# Nanobody substitutions at a helical surface of an aldo-keto reductase

The surface covered by the binder lay on an aldo-keto reductase from Lactobacillaceae and was mostly helical. It brought together a stretch near the N terminus, the C-terminal helix and neighbouring loop residues, and it carried many charged and polar side chains.

Target sequence: MDVVEDQYSLIHREAEQELFPYLRENNISFVPFFPLASGLLTGKYTKELSFPEGDIRSENPDFKGERFERIIDKVNEVSKIAKTHDVSTAQLVLAWYMKNPDITVVIPGAKKAEQVASNAKAMQVILSNDEYDKINAIFE

Starting nanobody (VHH) sequence: QVQLVESGGGLVQAEGSLRLSCLVSGDSLSSVSAGWYRQAPGKQREFVARIMRDGSTYYADSVRGRFTISKDNSKKTLYLQMGSLQPEDTAVYYCRLGYYGRYWGQGTQVTVSS

Co-folded model of the target and the binder:
Amino acid sequence: MDVVEDQYSLIHREAEQELFPYLRENNISFVPFFPLASGLLTGKYTKELSFPEGDIRSENPDFKGERFERIIDKVNEVSKIAKTHDVSTAQLVLAWYMKNPDITVVIPGAKKAEQVASNAKAMQVILSNDEYDKINAIFE
Amino acid sequence: QVQLVESGGGLVQAEGSLRLSCLVSGDSLSSVSAGWYRQAPGKQREFVARIMRDGSTYYADSVRGRFTISKDNSKKTLYLQMGSLQPEDTAVYYCRLGYYGRYWGQGTQVTVSS
Repeated sequence: MDVVEDQYSLIHREAEQELFPYLRENNISFVPFFPLASGLLTGKYTKELSFPEGDIRSENPDFKGERFERIIDKVNEVSKIAKTHDVSTAQLVLAWYMKNPDITVVIPGAKKAEQVASNAKAMQVILSNDEYDKINAIFE
Repeated sequence: QVQLVESGGGLVQAEGSLRLSCLVSGDSLSSVSAGWYRQAPGKQREFVARIMRDGSTYYADSVRGRFTISKDNSKKTLYLQMGSLQPEDTAVYYCRLGYYGRYWGQGTQVTVSS
């Protein structure tokens, strides 16, 4: 089975332009890496974010300036949808990937028993087509 | 199979206006969200505007306040009213239907001269 792994998330959509059409045409599977964008898509950060000196995130453009602030605003909109499902923001974002027809599987990682239970809860979230499209629109 | 036909492009002076249309085959326009995208030469295709099934709208920051997306389900047509056009709006414009809109039409060229 042919599989491609590449960076893809709600805030890094470049694969949609040429890669996804190519993969569809050739029946090649896709697995995103960094699906939670270094935690940005979990809801754990606020606009008052600061780092210890030498933290690699301080060099990441996603954590800087107006781009960072807009990401946080967009994530807060997703959090409102997550509340209607009684799940965390991260769980709702994972559900979005699971409904995405261009994504074969998403692997968020699980180091502890509670992370396994949390990831399993995301698998049970049923997004409507309207909710899926709304999440798309928020990050477009 | 859904077919999408964009029209209404052309050459227009800066600060001018233009209205794009997208004719959608079948009854798909009432069932899903729909949007406009654009691609300038040498650049990636970018989002412009989307109208949701419930009528709510979303816009890229670069066009907010200048462009208005709308639709008419009875005419099976999606619209983009473009005002205060600038040279950086020059692009081929494409329409797309929401969750199942994997197809791109041939688009319609918009050229804004100074």

Residues were numbered sequentially along each chain, without an antibody numbering scheme. All structures and effects on binding were computed rather than measured, resting on a prediction model's assessment of the interface. Each mutant was made from the best design at that point, called the reference, and compared with it.

## R102F

The R102F mutant, altered in CDR3, scored below the starting design. The substitution exchanged a flexible, positively charged side chain for a nonpolar aromatic ring. Neither design could be placed reliably on the target, so no contact could account for the difference. The binder kept Arg102.

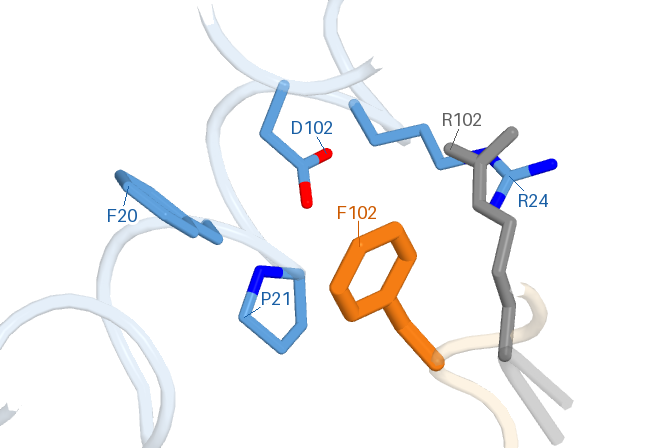
R102F is shown with the old side chain in gray, the new one in orange, and target Phe20, Pro21, Arg24 and Asp102 in blue. Dashes in these pictures mark polar contacts in a single prediction; the description keeps to bonds found in a majority of the models.

## Y58L

Y58L, in CDR2, was expected to give a weaker binder than the starting design. Leucine preserved hydrophobic character but lacked the ring and hydroxyl group of tyrosine. The binding orientation was uncertain both before and after, leaving the cause unresolved, and the substitution was dropped.

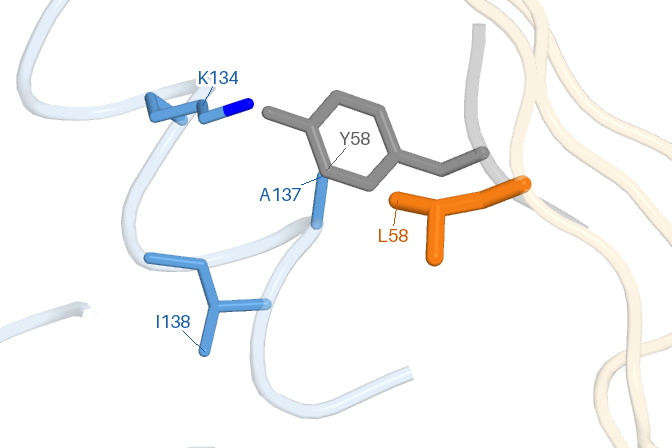
Y58L is shown beside target Lys134, Ala137 and Ile138.

## M52H

With M52H in CDR2, the design scored below the reference. A flexible, nonpolar methionine became a more rigid, polar histidine, but neither version had a dependable pose from which to read contacts. The starting design remained the reference.

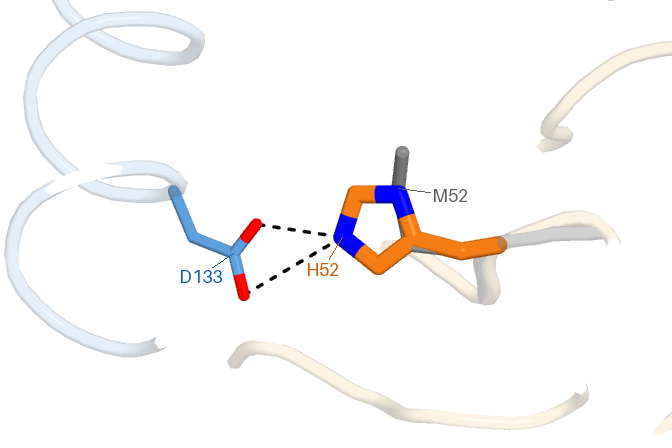
M52H is shown near target Asp133, with the old binder laid onto the new pose.

## M52L

The M52L mutant scored above the starting design and became the reference. The binder now took up a defined position, in which Leu52 packed against Asp133 and Lys134 on the target's C-terminal helix. Although both target residues were charged, their methylene groups offered some nonpolar surface. A compact, branched leucine may have fitted that surface better than flexible methionine or polar histidine.

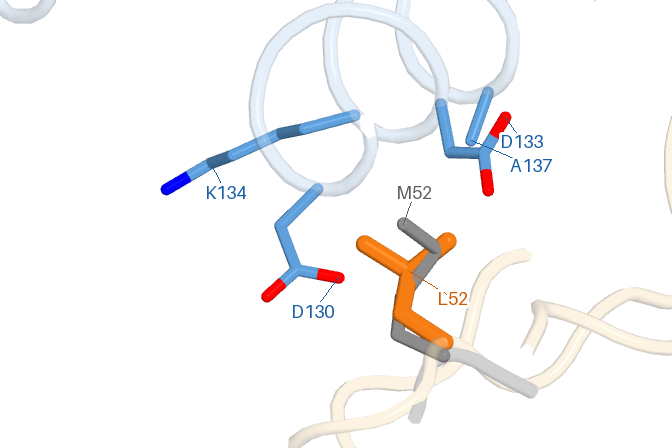
M52L is shown with target Asp130, Asp133, Lys134 and Ala137.

## L52F

L52F was expected to produce a far weaker binder. Whereas Leu52 had rested against target Asp133 and Lys134, the phenylalanine mutant had no reliable placement. Hydrophobicity alone therefore seemed insufficient here. Together with the histidine result, this suggested that a rigid ring fitted poorly against the helix. Leu52 was retained.

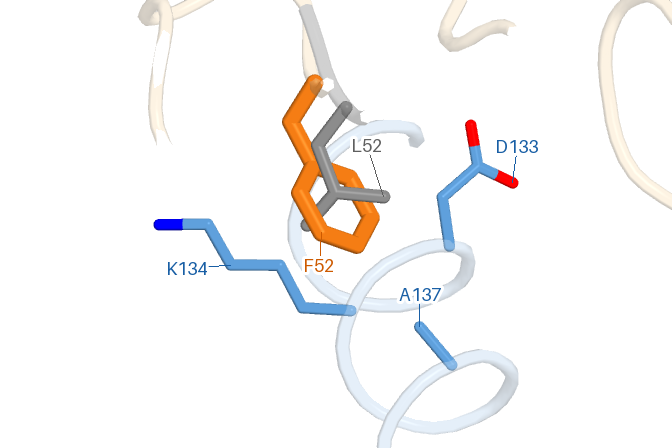
L52F is shown next to target Asp133, Lys134 and Ala137.

## Y58V

The Y58V mutant scored far below the reference and was discarded. Binder Tyr58 had lain against target Ala137 and Ile138, a small nonpolar patch on the C-terminal helix. With valine, the complex was no longer predicted with confidence. The short, β-branched side chain may have been a poor replacement for the ring in this orientation.

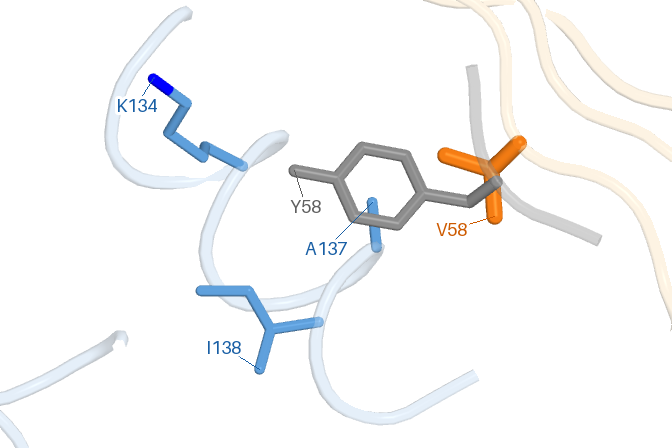
Y58V is shown with target Lys134, Ala137 and Ile138.

## Y99K

Y99K, in CDR3, scored about level with the reference. Tyr99 had packed against target Asp133, Asn136 and Glu140 and hydrogen-bonded to the backbone of Ala137, whereas Lys99 touched only Asn136. Elsewhere, binder Ser33 lost its packing against target Asp133, and binder Arg64 came close to the like-charged target Arg70.

These changes did not explain the neutral outcome. A general attraction between lysine and the acidic surroundings might have compensated, although no salt bridge appeared. Tyr99 stayed in the reference.

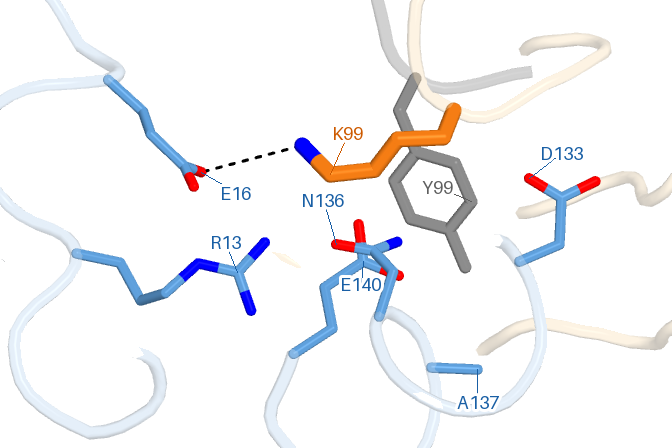
Y99K is shown among target Arg13, Glu16, Asp133, Asn136, Ala137 and Glu140.

## Y99N

The Y99N mutant was expected to bind about as well as the reference. Asn99 gave up the tyrosine's contacts with target Ala137 and Glu140, but it still packed against Asp133 and Asn136 and formed hydrogen bonds to both. The polar contacts of the small amide plausibly offset the loss of the ring in this pose. The reference was unchanged.

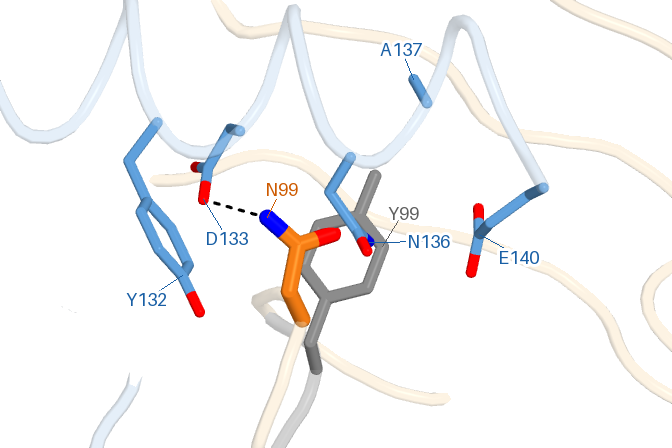
Y99N is shown with target Tyr132, Asp133, Asn136, Ala137 and Glu140.

## Y58R

Introducing Y58R gave a design that scored far below the reference. The packing of Tyr58 against target Ala137 and Ile138 gave way to an uncertain pose. A long, positively charged side chain may have been ill suited to a nonpolar patch beside target Lys134, though no reliable structure was available to confirm this. The substitution was not kept.

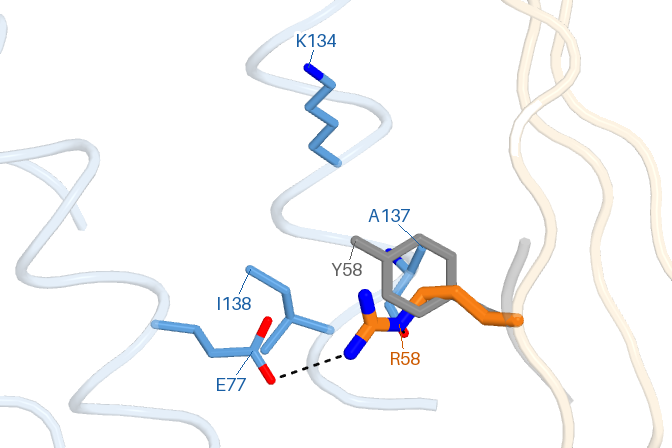
Y58R is shown near target Glu77, Lys134, Ala137 and Ile138.

## A34I and R102H

The mutant combining A34I in CDR1 with R102H in CDR3 was expected to be a stronger binder, and both substitutions were carried forward. Binder Arg102 had made no persistent contact, whereas His102 packed against target Arg24 and hydrogen-bonded to it. Binder position 34 had no lasting contact with the target as either alanine or isoleucine. Binder Tyr37 also gained packing against target Glu140.

A neutral histidine can accept a hydrogen bond from arginine, which neither the original arginine side chain nor the earlier phenylalanine could offer. However, Ile34 might have acted through the nanobody's internal packing, and the gain could not be assigned to either substitution alone.

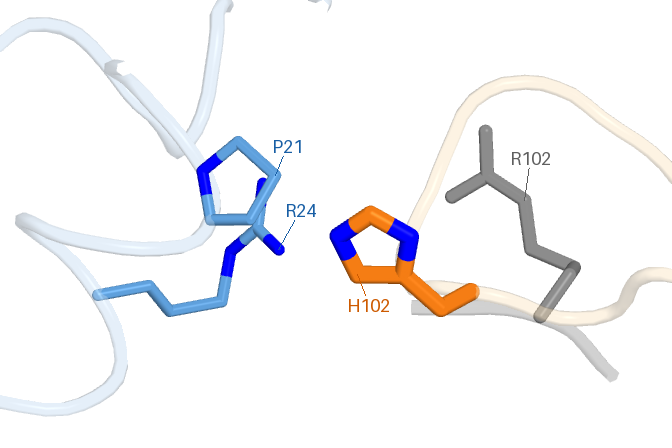
R102H is shown beside target Pro21 and Arg24.

## Y58G

The Y58G mutant scored above the reference and replaced it. Gly58 lost the tyrosine's packing against target Ala137 and Ile138 and made no stable contact of its own, but the binder shifted on the surface. Binder Arg45, Arg50 and Arg53 gained packing against target Gln17, Glu140 and Asn129, respectively. Meanwhile, binder Ser33 stopped packing against target Asp133, and binder Tyr37 lost its packing and hydrogen bond with target Glu140.

Leucine, valine and arginine had all scored below tyrosine here, albeit in earlier backgrounds. Removing the side chain entirely, or loosening the backbone, may have allowed an orientation that those residues did not.

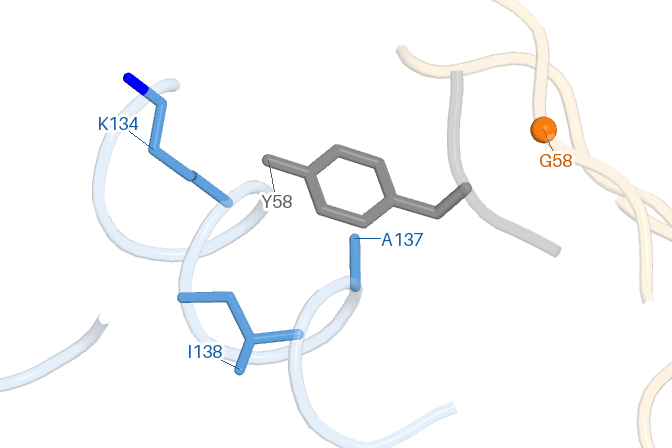
Y58G is shown with target Lys134, Ala137 and Ile138.

## S28D

S28D, in CDR1, was expected to yield a stronger binder and entered the reference. Neither Ser28 nor Asp28 touched the target consistently, and the contact changes arose around CDR3. Binder His102 gained packing and a backbone hydrogen bond with target Arg24 while losing contact with target Glu16. Arg24 in turn lost a backbone hydrogen bond with binder Gly101 and packing with binder Tyr103.

The aspartate may have acted indirectly, through loop conformation or overall charge, but the contacts did not establish how.

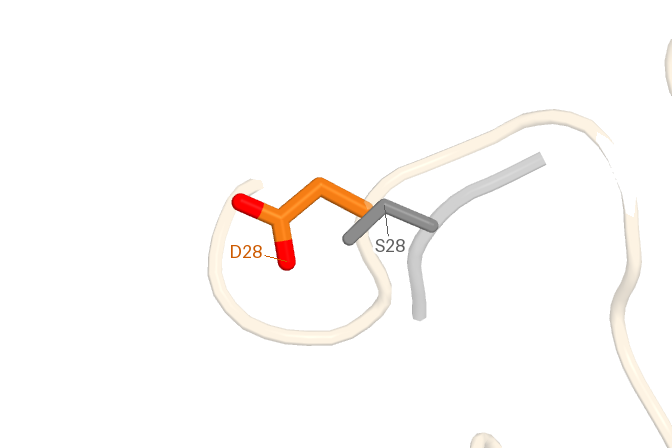
S28D is shown with no target residue close enough to be drawn.

## R53Y

With R53Y in CDR2, the mutant scored far below the reference. Arg53 had packed against target Asn129 and Asp133 and formed a salt bridge with Asp133, whereas the tyrosine mutant could not be positioned reliably. Tyrosine offered bulk and a hydroxyl group but no positive charge, suggesting that the charge pair helped anchor CDR2 on the acidic helix. Arg53 was retained.

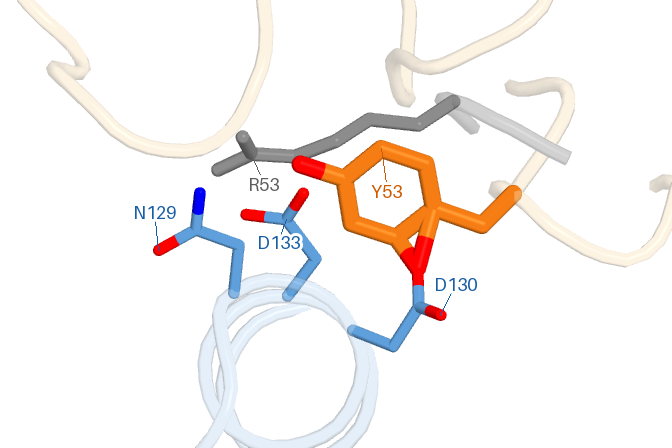
R53Y is shown next to target Asn129, Asp130 and Asp133.

## Y99Q

The Y99Q mutant was expected to be a weaker binder and was set aside. In the reference, Tyr99 lay along target Asp133, Asn136, Ala137 and Glu140 and hydrogen-bonded to Glu140. Gln99 only grazed target Pro101 and Tyr132. Binder Arg53 and Tyr100 also lost packing against target Asp133 and Tyr132, respectively. New contacts from binder Leu52, Tyr103 and Trp104 to target Asp133, Arg24 and Gln17, in that order, apparently did not compensate.

Lysine and asparagine had been tolerated here before the pose shifted, and both had kept contact with target Asn136. The position may therefore have needed to stay engaged with that part of the helix, or the ring may have mattered more in the later pose.

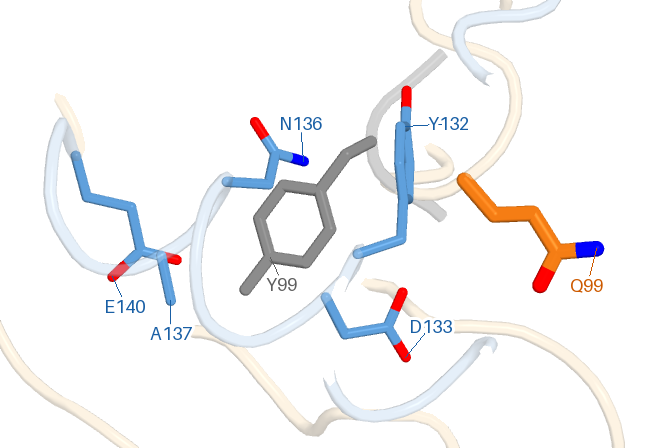
Y99Q is shown with target Tyr132, Asp133, Asn136, Ala137 and Glu140.

## R96Y and Y99Q

Together, the CDR3 substitutions R96Y and Y99Q scored far below the reference, and neither was kept. Binder Arg96 had formed a salt bridge with target Glu16, despite lying near the like-charged target Arg13. Tyr96 made only marginal contact with Glu16, and Gln99 traded the helix contacts of Tyr99 for a faint touch on target Pro101.

Binder Arg53 again lost packing against target Asp133, and binder Tyr100 lost it against target Pro101 and Tyr132, while binder His102 gained packing against target Glu16, Phe20 and Asp102. Because the decline exceeded that of Y99Q alone, R96Y appeared to add a cost in this background, probably by removing the salt bridge.

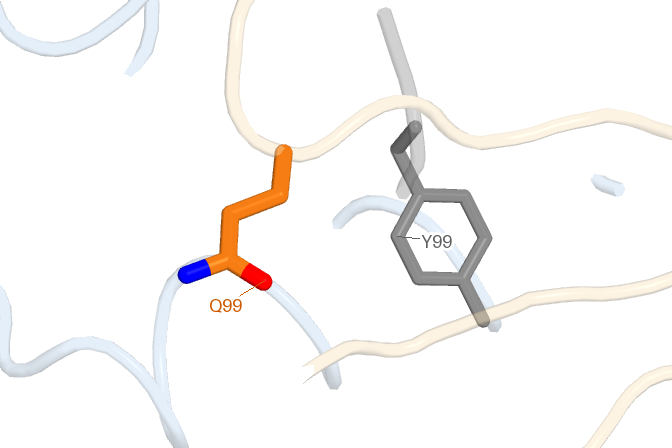
Y99Q in the double mutant is shown with the old binder laid onto the new pose and no target residue near enough to be drawn.

## The resulting design

The best design overall carried S28D, A34I, M52L, Y58G and R102H. It scored far above the starting design, and its interface was predicted with moderate confidence.

Final sequence: QVQLVESGGGLVQAEGSLRLSCLVSGDDLSSVSIGWYRQAPGKQREFVARILRDGSTGYADSVRGRFTISKDNSKKTLYLQMGSLQPEDTAVYYCRLGYYGHYWGQGTQVTVSS

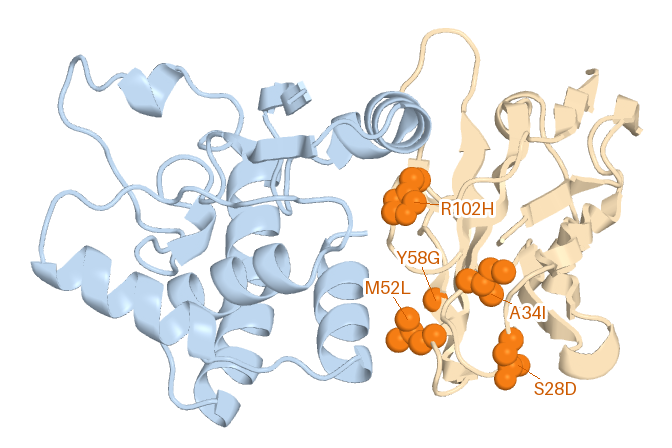
The whole final complex is shown with the target in pale blue, the binder in pale orange and the side chains that differ from the start as orange spheres.

## What the predictions favored against this target

The predictions favored a binder that met the target's acidic residues with arginines. Binder Arg50, Arg53 and Arg96 formed salt bridges with target Glu140, Asp133 and Glu16, respectively. The evidence was most direct for Arg53, since Arg96 was changed only in a double mutant and Arg50 was never varied. Binder Ser33 added a hydrogen bond to target Asp133.

In CDR3, the favored side chains combined rings with polar groups. Tyr99 lay along the target's C-terminal helix, and Tyr100 covered target Pro101 and Tyr132. His102 engaged target Arg24 and Asp102, and the backbone of binder Gly101 also bonded to Asp102. Framework Arg45, Phe47 and Trp104, none of them varied, extended the interface to target Gln17, Glu140 and the Glu16 backbone.

Other preferences lay outside the final contacts and probably acted on shape or orientation: leucine at binder position 52, glycine at 58 and aspartate at 28. Isoleucine at 34 was supported only alongside His102. The choices to avoid, in the backgrounds tested, were histidine or phenylalanine at 52; leucine, valine or arginine at 58; glutamine at 99; phenylalanine at 102; and tyrosine in place of the salt-bridging arginine at 53 or, probably, 96.